# Editing a Helical Minibinder Against a PIN-Family Toxin Component

The target is a putative toxin component of a toxin-antitoxin system, from the PIN family.

Target sequence: MIRAVIDTNIIISGLFWRGLPKQVFEAVIEGRFVALTSQALLDELYDALNQNKFAANFAAIEMTADRFMNRYGTIVEQVESSEVPFDVIRDPKDRAVLGCAIGGNADCIVSGDKDLLVLKSYEGIPILTAAQFLQRLEET

Starting binder sequence: GFSGLTKKQKQFLIKQLLKPFNKSAESYNILKAEGNKDAETLRKMKMFQRKASSFFFTIFDIRTA

Computed backbone of the complex, before any changes:
């Protein structure tokens, strides 16, 4: 089964909006692959979901960030992250994605972030768009 | 309960729940965007909200069984 790290923005986009990020999020929910995470990525997701701009989206399903995270945490695999040098990429959120992938022995990383995508791979781990990842899921 | 289901059976059930989940959440959002605040509209909104929540949390119950 594919083991993948999903960039936080894809999870947020997939939770609230239509499109390819929603298909990635639904694949997490369905258990079509192993979604890897770390404490840093869970903290980033929690902080993002607590922003006021998502209150209306949560109201539609009678949800809070706390209730969502309690359930989401039961279906993802939390791993111990590896250190990533800051000269690889400047954004600490992007380094957290890379560190989770290395620490969790990920098969791939899924992101829409240009700074991650321009790397193409990190230490042998390919960095894919949502479209590329969904195509890979269809092949397995 | 959902214990005893195979992984593929769980994935199939979850896929069947995603459609009514999305439909219930969409119905709530449509009524909210229309802005009608009469008692019947608010009651329908609450009904769709509760349905969407129920479908969403049932999916996690299946996933973790």
């Amino acid at each position: 089964m594919i083991r993948a790290v999903i960039d936080t923005n894809i999870i947020i986009s997939g939770l609230f909006w239509r499109g390819l990020p929603k298909q990635v999020f639904e694949a997490v929910i369905e258990g079509r692959f192993v979604a890897l995470t770390s404490q840093a990525l869970l903290d980033e997701l929690y902080d993002a979901l607590n922003q006021n701009k998502f209150a209306a989206n949560f109201a539609a399903i009678e949800m809070t960030a706390d209730r969502f995270m309690n359930r989401y945490g039961t279906i993802v695999e939390q791993v111990e992250s590896s250190e990533v040098p800051f000269d690889v990429i400047r954004d600490p959120k992007d380094r957290a994605v890379l560190g989770c992938a290395i620490g969790g022995n990920a098969d791939c990383i899924v992101s829409g972030d240009k700074d991650l995508l321009v790397l193409k791979s990190y230490e042998g781990i390919p960095i894919l768009t949502a479209a590329q990842f969904l195509q890979r899921l269809e092949e397995t | 309960g959902f214990s005893g289901l195979t992984k593929k059976q769980k994935q199939f059930l979850i896929k069947q729940l995603l459609k009514p989940f999305n439909k219930s959440a969409e119905s709530y959002n449509i009524l909210k965007a229309e802005g009608n605040k009469d008692a019947e509209t608010l009651r329908k909104m609450k009904m769709f909200q509760r349905k969407a929540s129920s479908f969403f949390f049932t999916i996690f119950d299946i996933r973790t069984a």

Structures and outcomes alike are computed, not measured: each change in binding reflects how a structure prediction model scores that variant's interface.

## Trial 1: p.Tyr28Ser + p.Arg63Met

The template, meaning the best design so far, is here the starting binder. Its Tyr28, on helix 1, rests against the target's Ala59 and Ala60. Its Arg63, on helix 2, hydrogen-bonds through its side chain to the backbone of the target's Val28, Ile29 and Ile75, and also touches Gly31.

Together the two changes are predicted to destabilize the complex strongly, and the template stays. The model no longer places either new side chain reliably. Methionine cannot replace arginine's hydrogen bonds, which may explain part of the loss, but the pair does not show how much each change contributes.

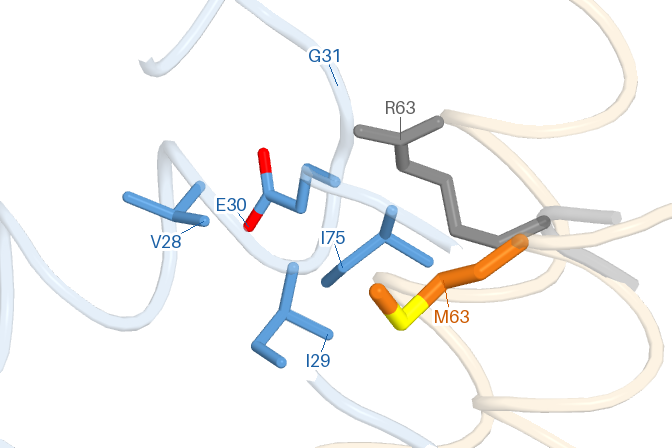
p.Arg63Met laid onto the template's pose, with the old side chain in gray, the new one in orange and the target's Val28, Ile29, Glu30, Gly31 and Ile75 in blue. Each close-up shows one of several predicted models, with close polar atoms joined by dashes; the text follows the consensus of the predictions, so the two can differ.

## Trial 2: p.Phe56Leu

Phe56, on helix 2, lies against the target's Met63 and Phe68. Leucine is also greasy, but smaller and not aromatic.

The change is predicted to leave stability about where it was, so the template is kept. Leu56 still meets Met63 but loses Phe68, which the binder's Phe60 now reaches instead. That substitution of one contact for another may be why the swap costs little.

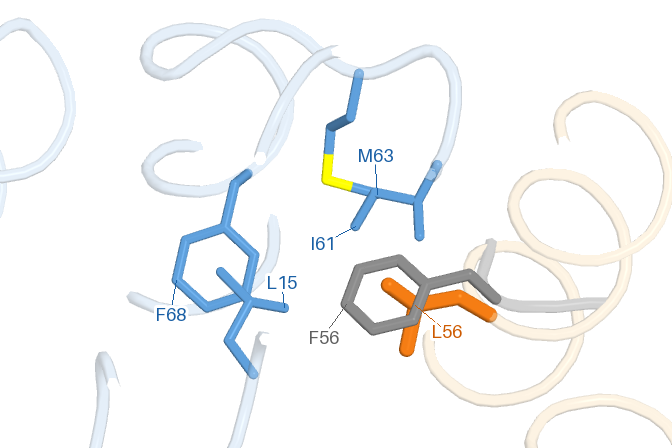
p.Phe56Leu beside the target's Leu15, Ile61, Met63 and Phe68.

## Trial 3: p.Gln49Phe

Gln49, on helix 2, hydrogen-bonds through its side chain to the backbone of the target's Ala59 and lies against Glu62. Phenylalanine is bulkier and has no polar group to offer.

This change is predicted to destabilize the complex, and the template stands. Phe49 has no reliable modelled position at the interface. The likely reason is that an aromatic ring cannot make the hydrogen bond that glutamine made.

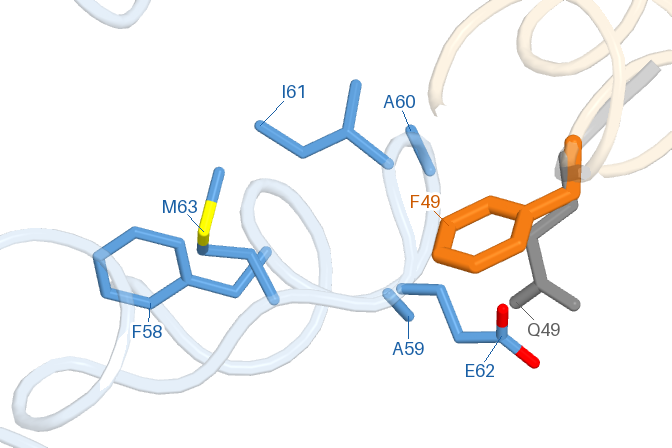
p.Gln49Phe laid onto the template's pose, near the target's Phe58, Ala59, Ala60, Ile61, Glu62 and Met63.

## Trial 4: p.Phe57Glu

Phe57, on helix 2, contacts the target's Met63, Arg67 and Arg71. Glutamate exchanges its aromatic ring for a negative charge.

The complex is predicted to be strongly stabilized, and this variant becomes the template. Glu57 forms salt bridges with both Arg67 and Arg71, while the contact with Met63 goes. Placing a negative charge beside two positive ones probably accounts for much of the gain.

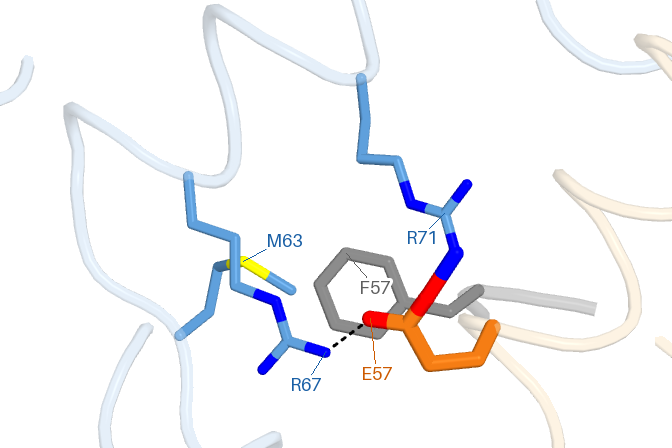
p.Phe57Glu beside the target's Met63, Arg67 and Arg71.

## Trial 5: p.Phe60Leu

Phe60, on helix 2, touches the target's Ile29, Arg71 and Ile75. Leucine keeps the greasy character in a smaller side chain.

No real shift in stability is predicted, and the template does not change. Leu60 still reaches Arg71 and Ile75, though not Ile29. It seems that a nonpolar side chain matters more here than an aromatic one.

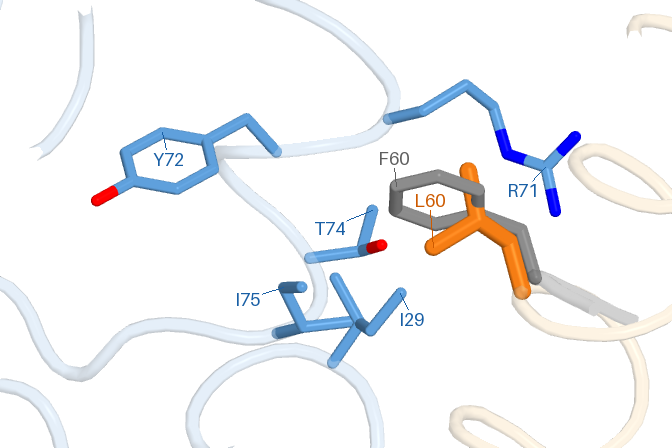
p.Phe60Leu beside the target's Ile29, Arg71, Tyr72, Thr74 and Ile75.

## Trial 6: p.Ile14Phe

Ile14, on helix 1, sits against the target's Ile29 and Glu30. Phenylalanine is larger and flat.

The variant is predicted to destabilize the complex, so the template is retained. Phe14 keeps Glu30 but loses Ile29, and the binder's Gln11 loses its hydrogen bond to the backbone of the target's Gly31. The bulkier ring may fit poorly in this spot.

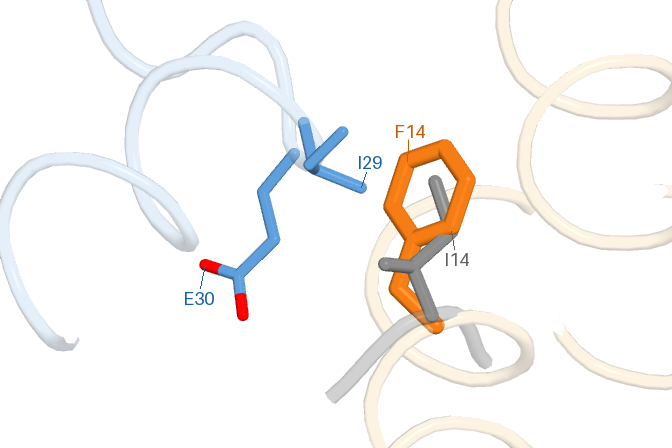
p.Ile14Phe beside the target's Ile29 and Glu30.

## Trial 7: p.Ala52Val

Ala52, on helix 2, makes a small contact with the target's Ile61. Valine adds a little greasy bulk.

Predicted stability is essentially unchanged, and the template remains. Val52 still touches Ile61. Nearby, the binder's Phe56 gains Arg71 while its Phe21 loses Ile61, so the small rearrangements may roughly cancel.

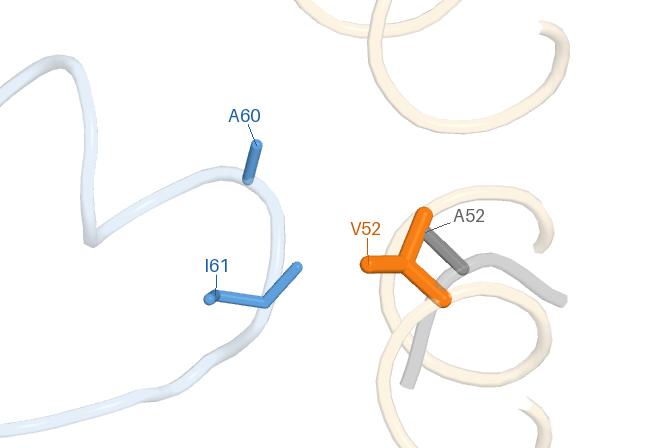
p.Ala52Val beside the target's Ala60 and Ile61.

## Trial 8: p.Gln11Ser

Gln11, on helix 1, uses its side chain to hydrogen-bond to the backbone of the target's Gly31. Serine is polar too, but much shorter.

The complex is predicted to be neither stabilized nor destabilized to any real degree; the template carries on. Ser11 loses the bond and has only a marginal contact with Glu30. The model evidently gives that single hydrogen bond little weight.

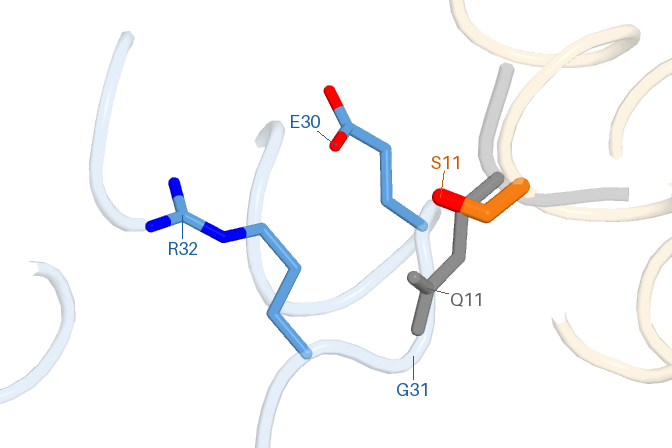
p.Gln11Ser beside the target's Glu30, Gly31 and Arg32.

## Trial 9: p.Glu57Met

Position 57 comes up again. The template's Glu57 holds salt bridges with the target's Arg67 and Arg71; methionine gives up the charge for a long, flexible, nonpolar chain.

The change is predicted to stabilize the complex further, and the variant becomes the template. Met57 lies against Met63 and Arg71, and the binder's Phe56 gains Phe25. Flexible, greasy contact with Met63 may repay the lost charge pairing. The contacts do not show why the original phenylalanine, which touched the same residues, fares worst of the three.

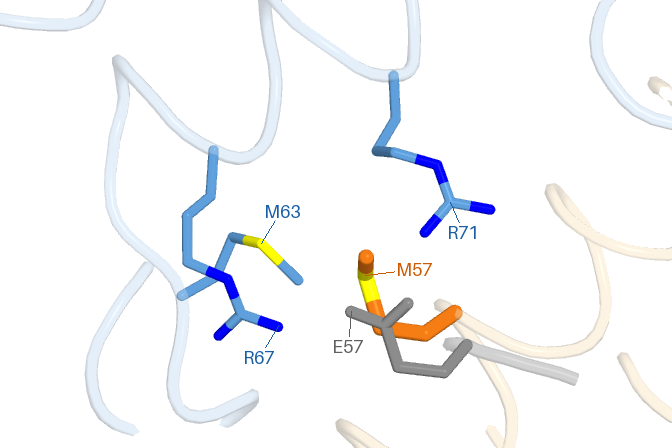
p.Glu57Met beside the target's Met63, Arg67 and Arg71.

## Trial 10: p.Ile14Val + p.Phe60Gln

In the template, Ile14 touches the target's Glu30, and Phe60 touches Ile29, Arg71 and Ile75. Valine is slightly smaller than isoleucine; glutamine replaces a greasy ring with a polar chain.

Together they are predicted to destabilize the complex strongly, leaving the template in place. Neither new side chain is placed with confidence. Because leucine was tolerated at position 60, the polarity of glutamine is a plausible culprit, but the two changes were never separated on this template.

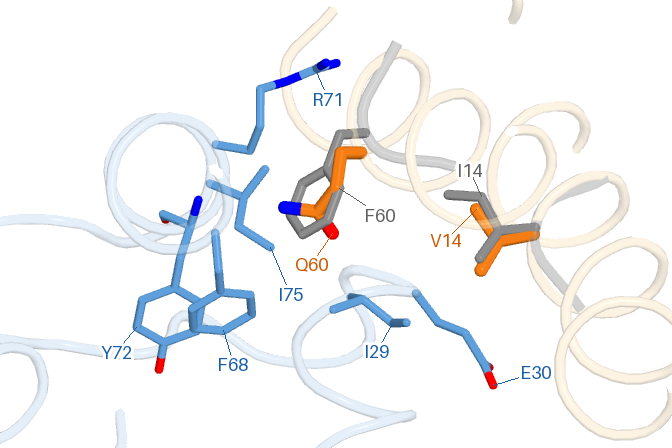
p.Ile14Val and p.Phe60Gln laid onto the template's pose, near the target's Ile29, Glu30, Phe68, Arg71, Tyr72 and Ile75.

## Trial 11: p.Arg50Phe

Arg50, on helix 2, lies at the rim, making only slight contact with the target's Glu62. Phenylalanine removes its positive charge.

A strong destabilization is predicted, and the template is unchanged. Yet Phe50 grazes Glu62 much as Arg50 did, so the contacts do not explain the size of the loss.

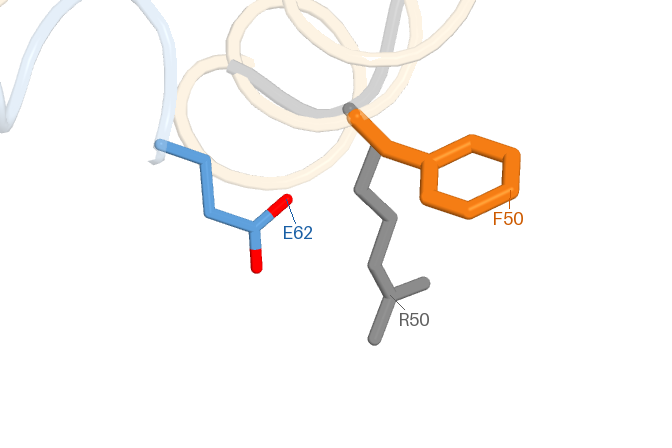
p.Arg50Phe beside the target's Glu62.

## Trial 12: p.Arg63Leu

In the template, Arg63 hydrogen-bonds through its side chain to the backbone of the target's Val28 and Ile75, and lies against Ile29, Gly31 and Ile75. Leucine is greasy and uncharged.

This single change is predicted to destabilize the complex strongly, so the template holds. Leu63 has no dependable modelled position. The probable cause is that leucine's side chain cannot hydrogen-bond.

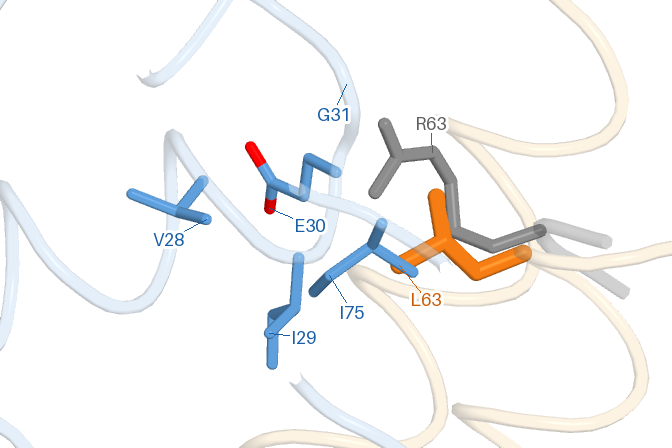
p.Arg63Leu beside the target's Val28, Ile29, Glu30, Gly31 and Ile75.

## Trial 13: p.Glu26Asp

The binder's Glu26, on helix 1, paired with the target's Arg18 in the starting design but has no steady contact in the current template. Aspartate carries the same charge on a shorter side chain.

The change is predicted to stabilize the complex, and the variant becomes the template. Asp26 forms a salt bridge with Arg18, and the binder's Ser53 gains a side-chain hydrogen bond to the backbone of the target's Glu62. The recovered charge pairing may contribute to the gain.

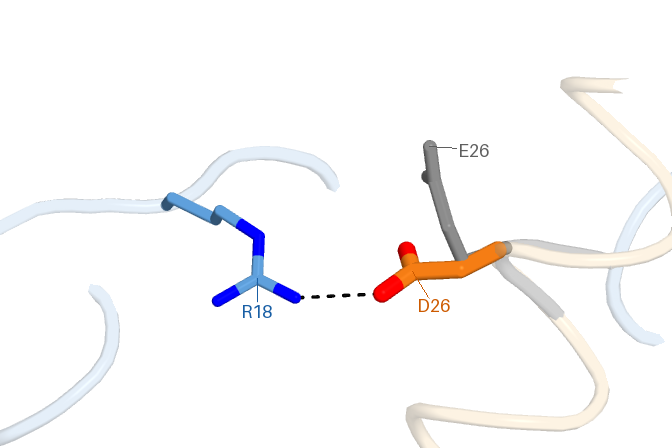
p.Glu26Asp beside the target's Arg18.

## Trial 14: p.Gln9Glu

Gln9, on helix 1, has no steady contact with the target. Glutamate is about the same size but negatively charged.

Predicted stability barely moves, and the template is kept. Glu9 makes no steady contact either, which fits a position that lies away from the interface.

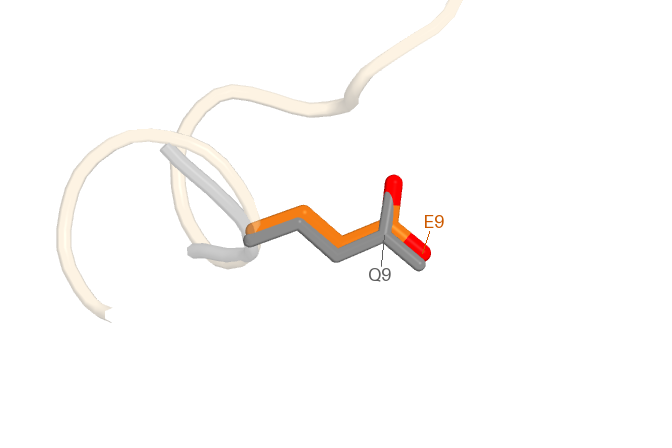
p.Gln9Glu, with no target residue close enough to be drawn.

## Trial 15: p.Ser53Leu

Ser53, on helix 2, hydrogen-bonds through its side chain to the backbone of the target's Glu62. Leucine is larger and nonpolar.

The complex is predicted to be strongly destabilized, and the template survives. The model cannot settle Leu53 at the interface. Losing the hydrogen bond is a likely part of the cost.

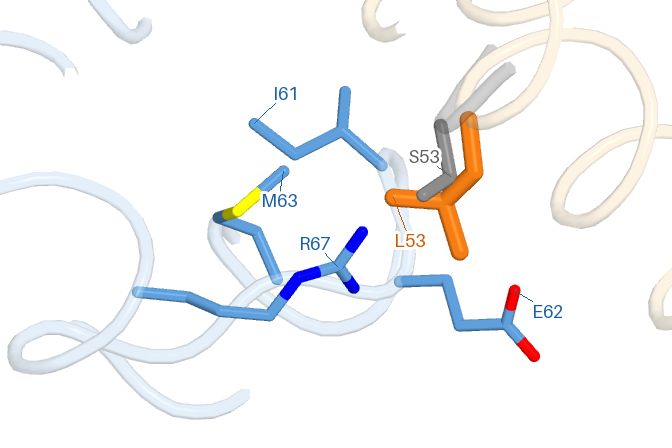
p.Ser53Leu laid onto the template's pose, near the target's Ile61, Glu62, Met63 and Arg67.

## Trial 16: p.Leu18Phe + p.Phe56Leu

Leu18, on helix 1, touches the target's Glu26 and Glu30. Phe56, on helix 2, now reaches Leu15, Phe25, Ile61, Met63 and Phe68. The pair moves an aromatic ring from one helix to the other.

The combination is predicted to stabilize the complex, and it becomes the template. Phe18 meets Phe25, Glu26 and Ile29, while Leu56 keeps only faint contact with Ile61 and Met63. The binder's Lys15, Ser53 and Phe60 gain contacts with Glu30, Glu62 and Phe68 respectively, though Ile59 and Arg63 give some up. Phe18's greasy contacts may drive the gain, but neither change is tested alone on this template.

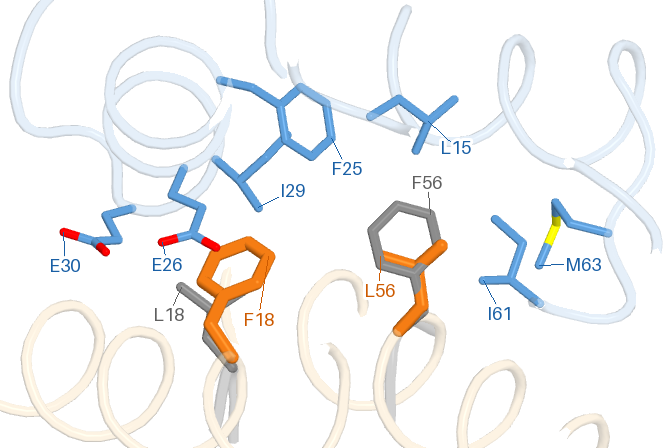
p.Leu18Phe and p.Phe56Leu beside the target's Leu15, Phe25, Glu26, Ile29, Glu30, Ile61 and Met63.

## Trial 17: p.Ser53Asp

Ser53 hydrogen-bonds to the backbone of the target's Glu62 and also lies against that residue. Aspartate is still small, but negatively charged.

The change is predicted to destabilize the complex strongly; the template is not replaced. Asp53 gains a salt bridge with Arg67 and still touches Glu62, but the hydrogen bond is gone. Its loss, shared with the leucine variant, may outweigh the new pairing.

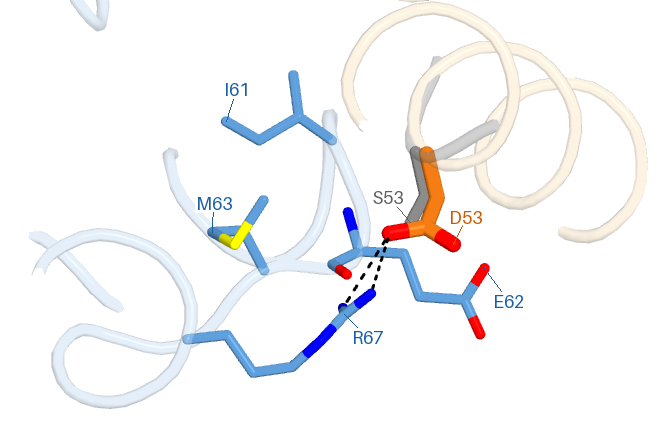
p.Ser53Asp beside the target's Ile61, Glu62, Met63 and Arg67.

## Trial 18: p.Lys15Arg

Lys15, on helix 1, rests against the target's Glu30. Arginine preserves the positive charge.

The model predicts about equal stability, so the template stays. Arg15 forms a salt bridge with Glu30 but also comes near the target's positively charged Arg32, and the two effects may offset.

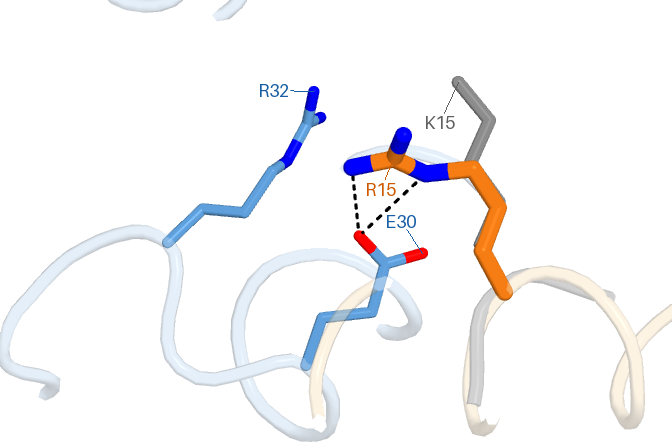
p.Lys15Arg beside the target's Glu30 and Arg32.

## Trial 19: p.Arg63Met

Here the methionine from the first trial is tested alone. In the current template, Arg63 hydrogen-bonds through its side chain to the backbone of the target's Ile29 and touches Ile75.

On its own, the change is predicted to destabilize the complex strongly, and the template is unchanged. Met63 finds no reliable position. As with leucine, the missing hydrogen bond is the likeliest reason.

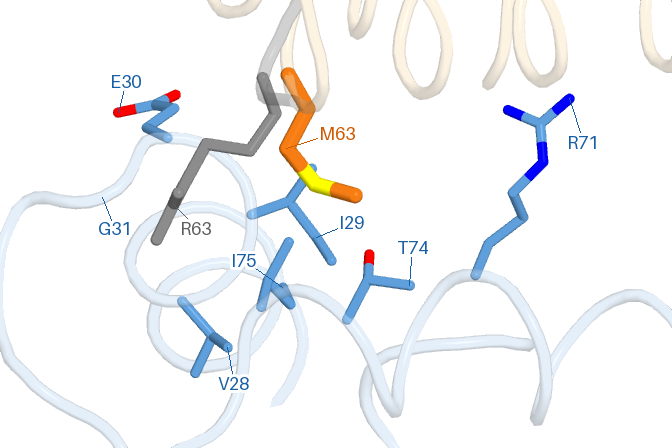
p.Arg63Met beside the target's Val28, Ile29, Glu30, Gly31, Arg71, Thr74 and Ile75.

## The final design

The overall best is the template from the Leu18Phe and Phe56Leu trial. It also carries Asp26 and Met57, and is predicted to be far more stable in complex than the starting design.

Final binder sequence: GFSGLTKKQKQFLIKQLFKPFNKSADSYNILKAEGNKDAETLRKMKMFQRKASSFLMTIFDIRTA

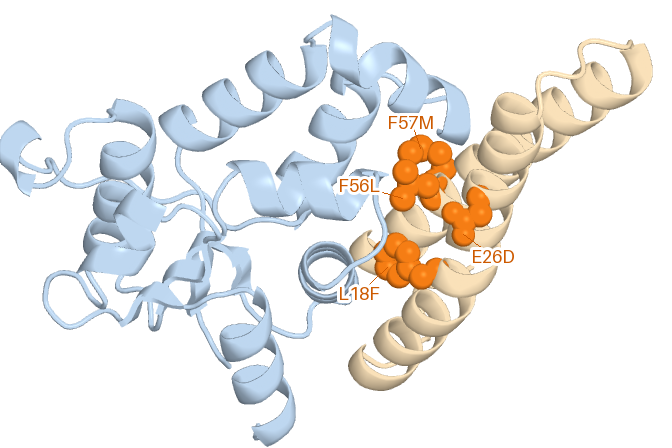
The whole final complex, with the target in pale blue, the binder in pale orange and the side chains that differ from the start as orange spheres.

## What this target wants from a binder

The predictions favor a polar side chain wherever helix 2 meets exposed target backbone. Position 63 wants arginine, since leucine and methionine each fail alone. Position 53 wants serine, and neither a greasy nor an acidic replacement serves. Position 49 favors glutamine over phenylalanine.

Position 57, near Met63 and the target's arginines, favors methionine, then glutamate, over phenylalanine. Position 60 accepts phenylalanine or leucine; glutamine is best avoided, although it was tried only alongside another change. On helix 1, aspartate at 26 suits the target's Arg18, and isoleucine at 14 is preferred to phenylalanine. Phenylalanine at 18 with leucine at 56 works as a pair, with the credit unresolved.

Arginine at 50 is worth keeping, though the reason is unclear. Positions 9, 11, 15 and 52 tolerate the modest swaps tried. Asn22 and Asp61 make modelled polar contacts with the target but were never varied, so their importance remains open.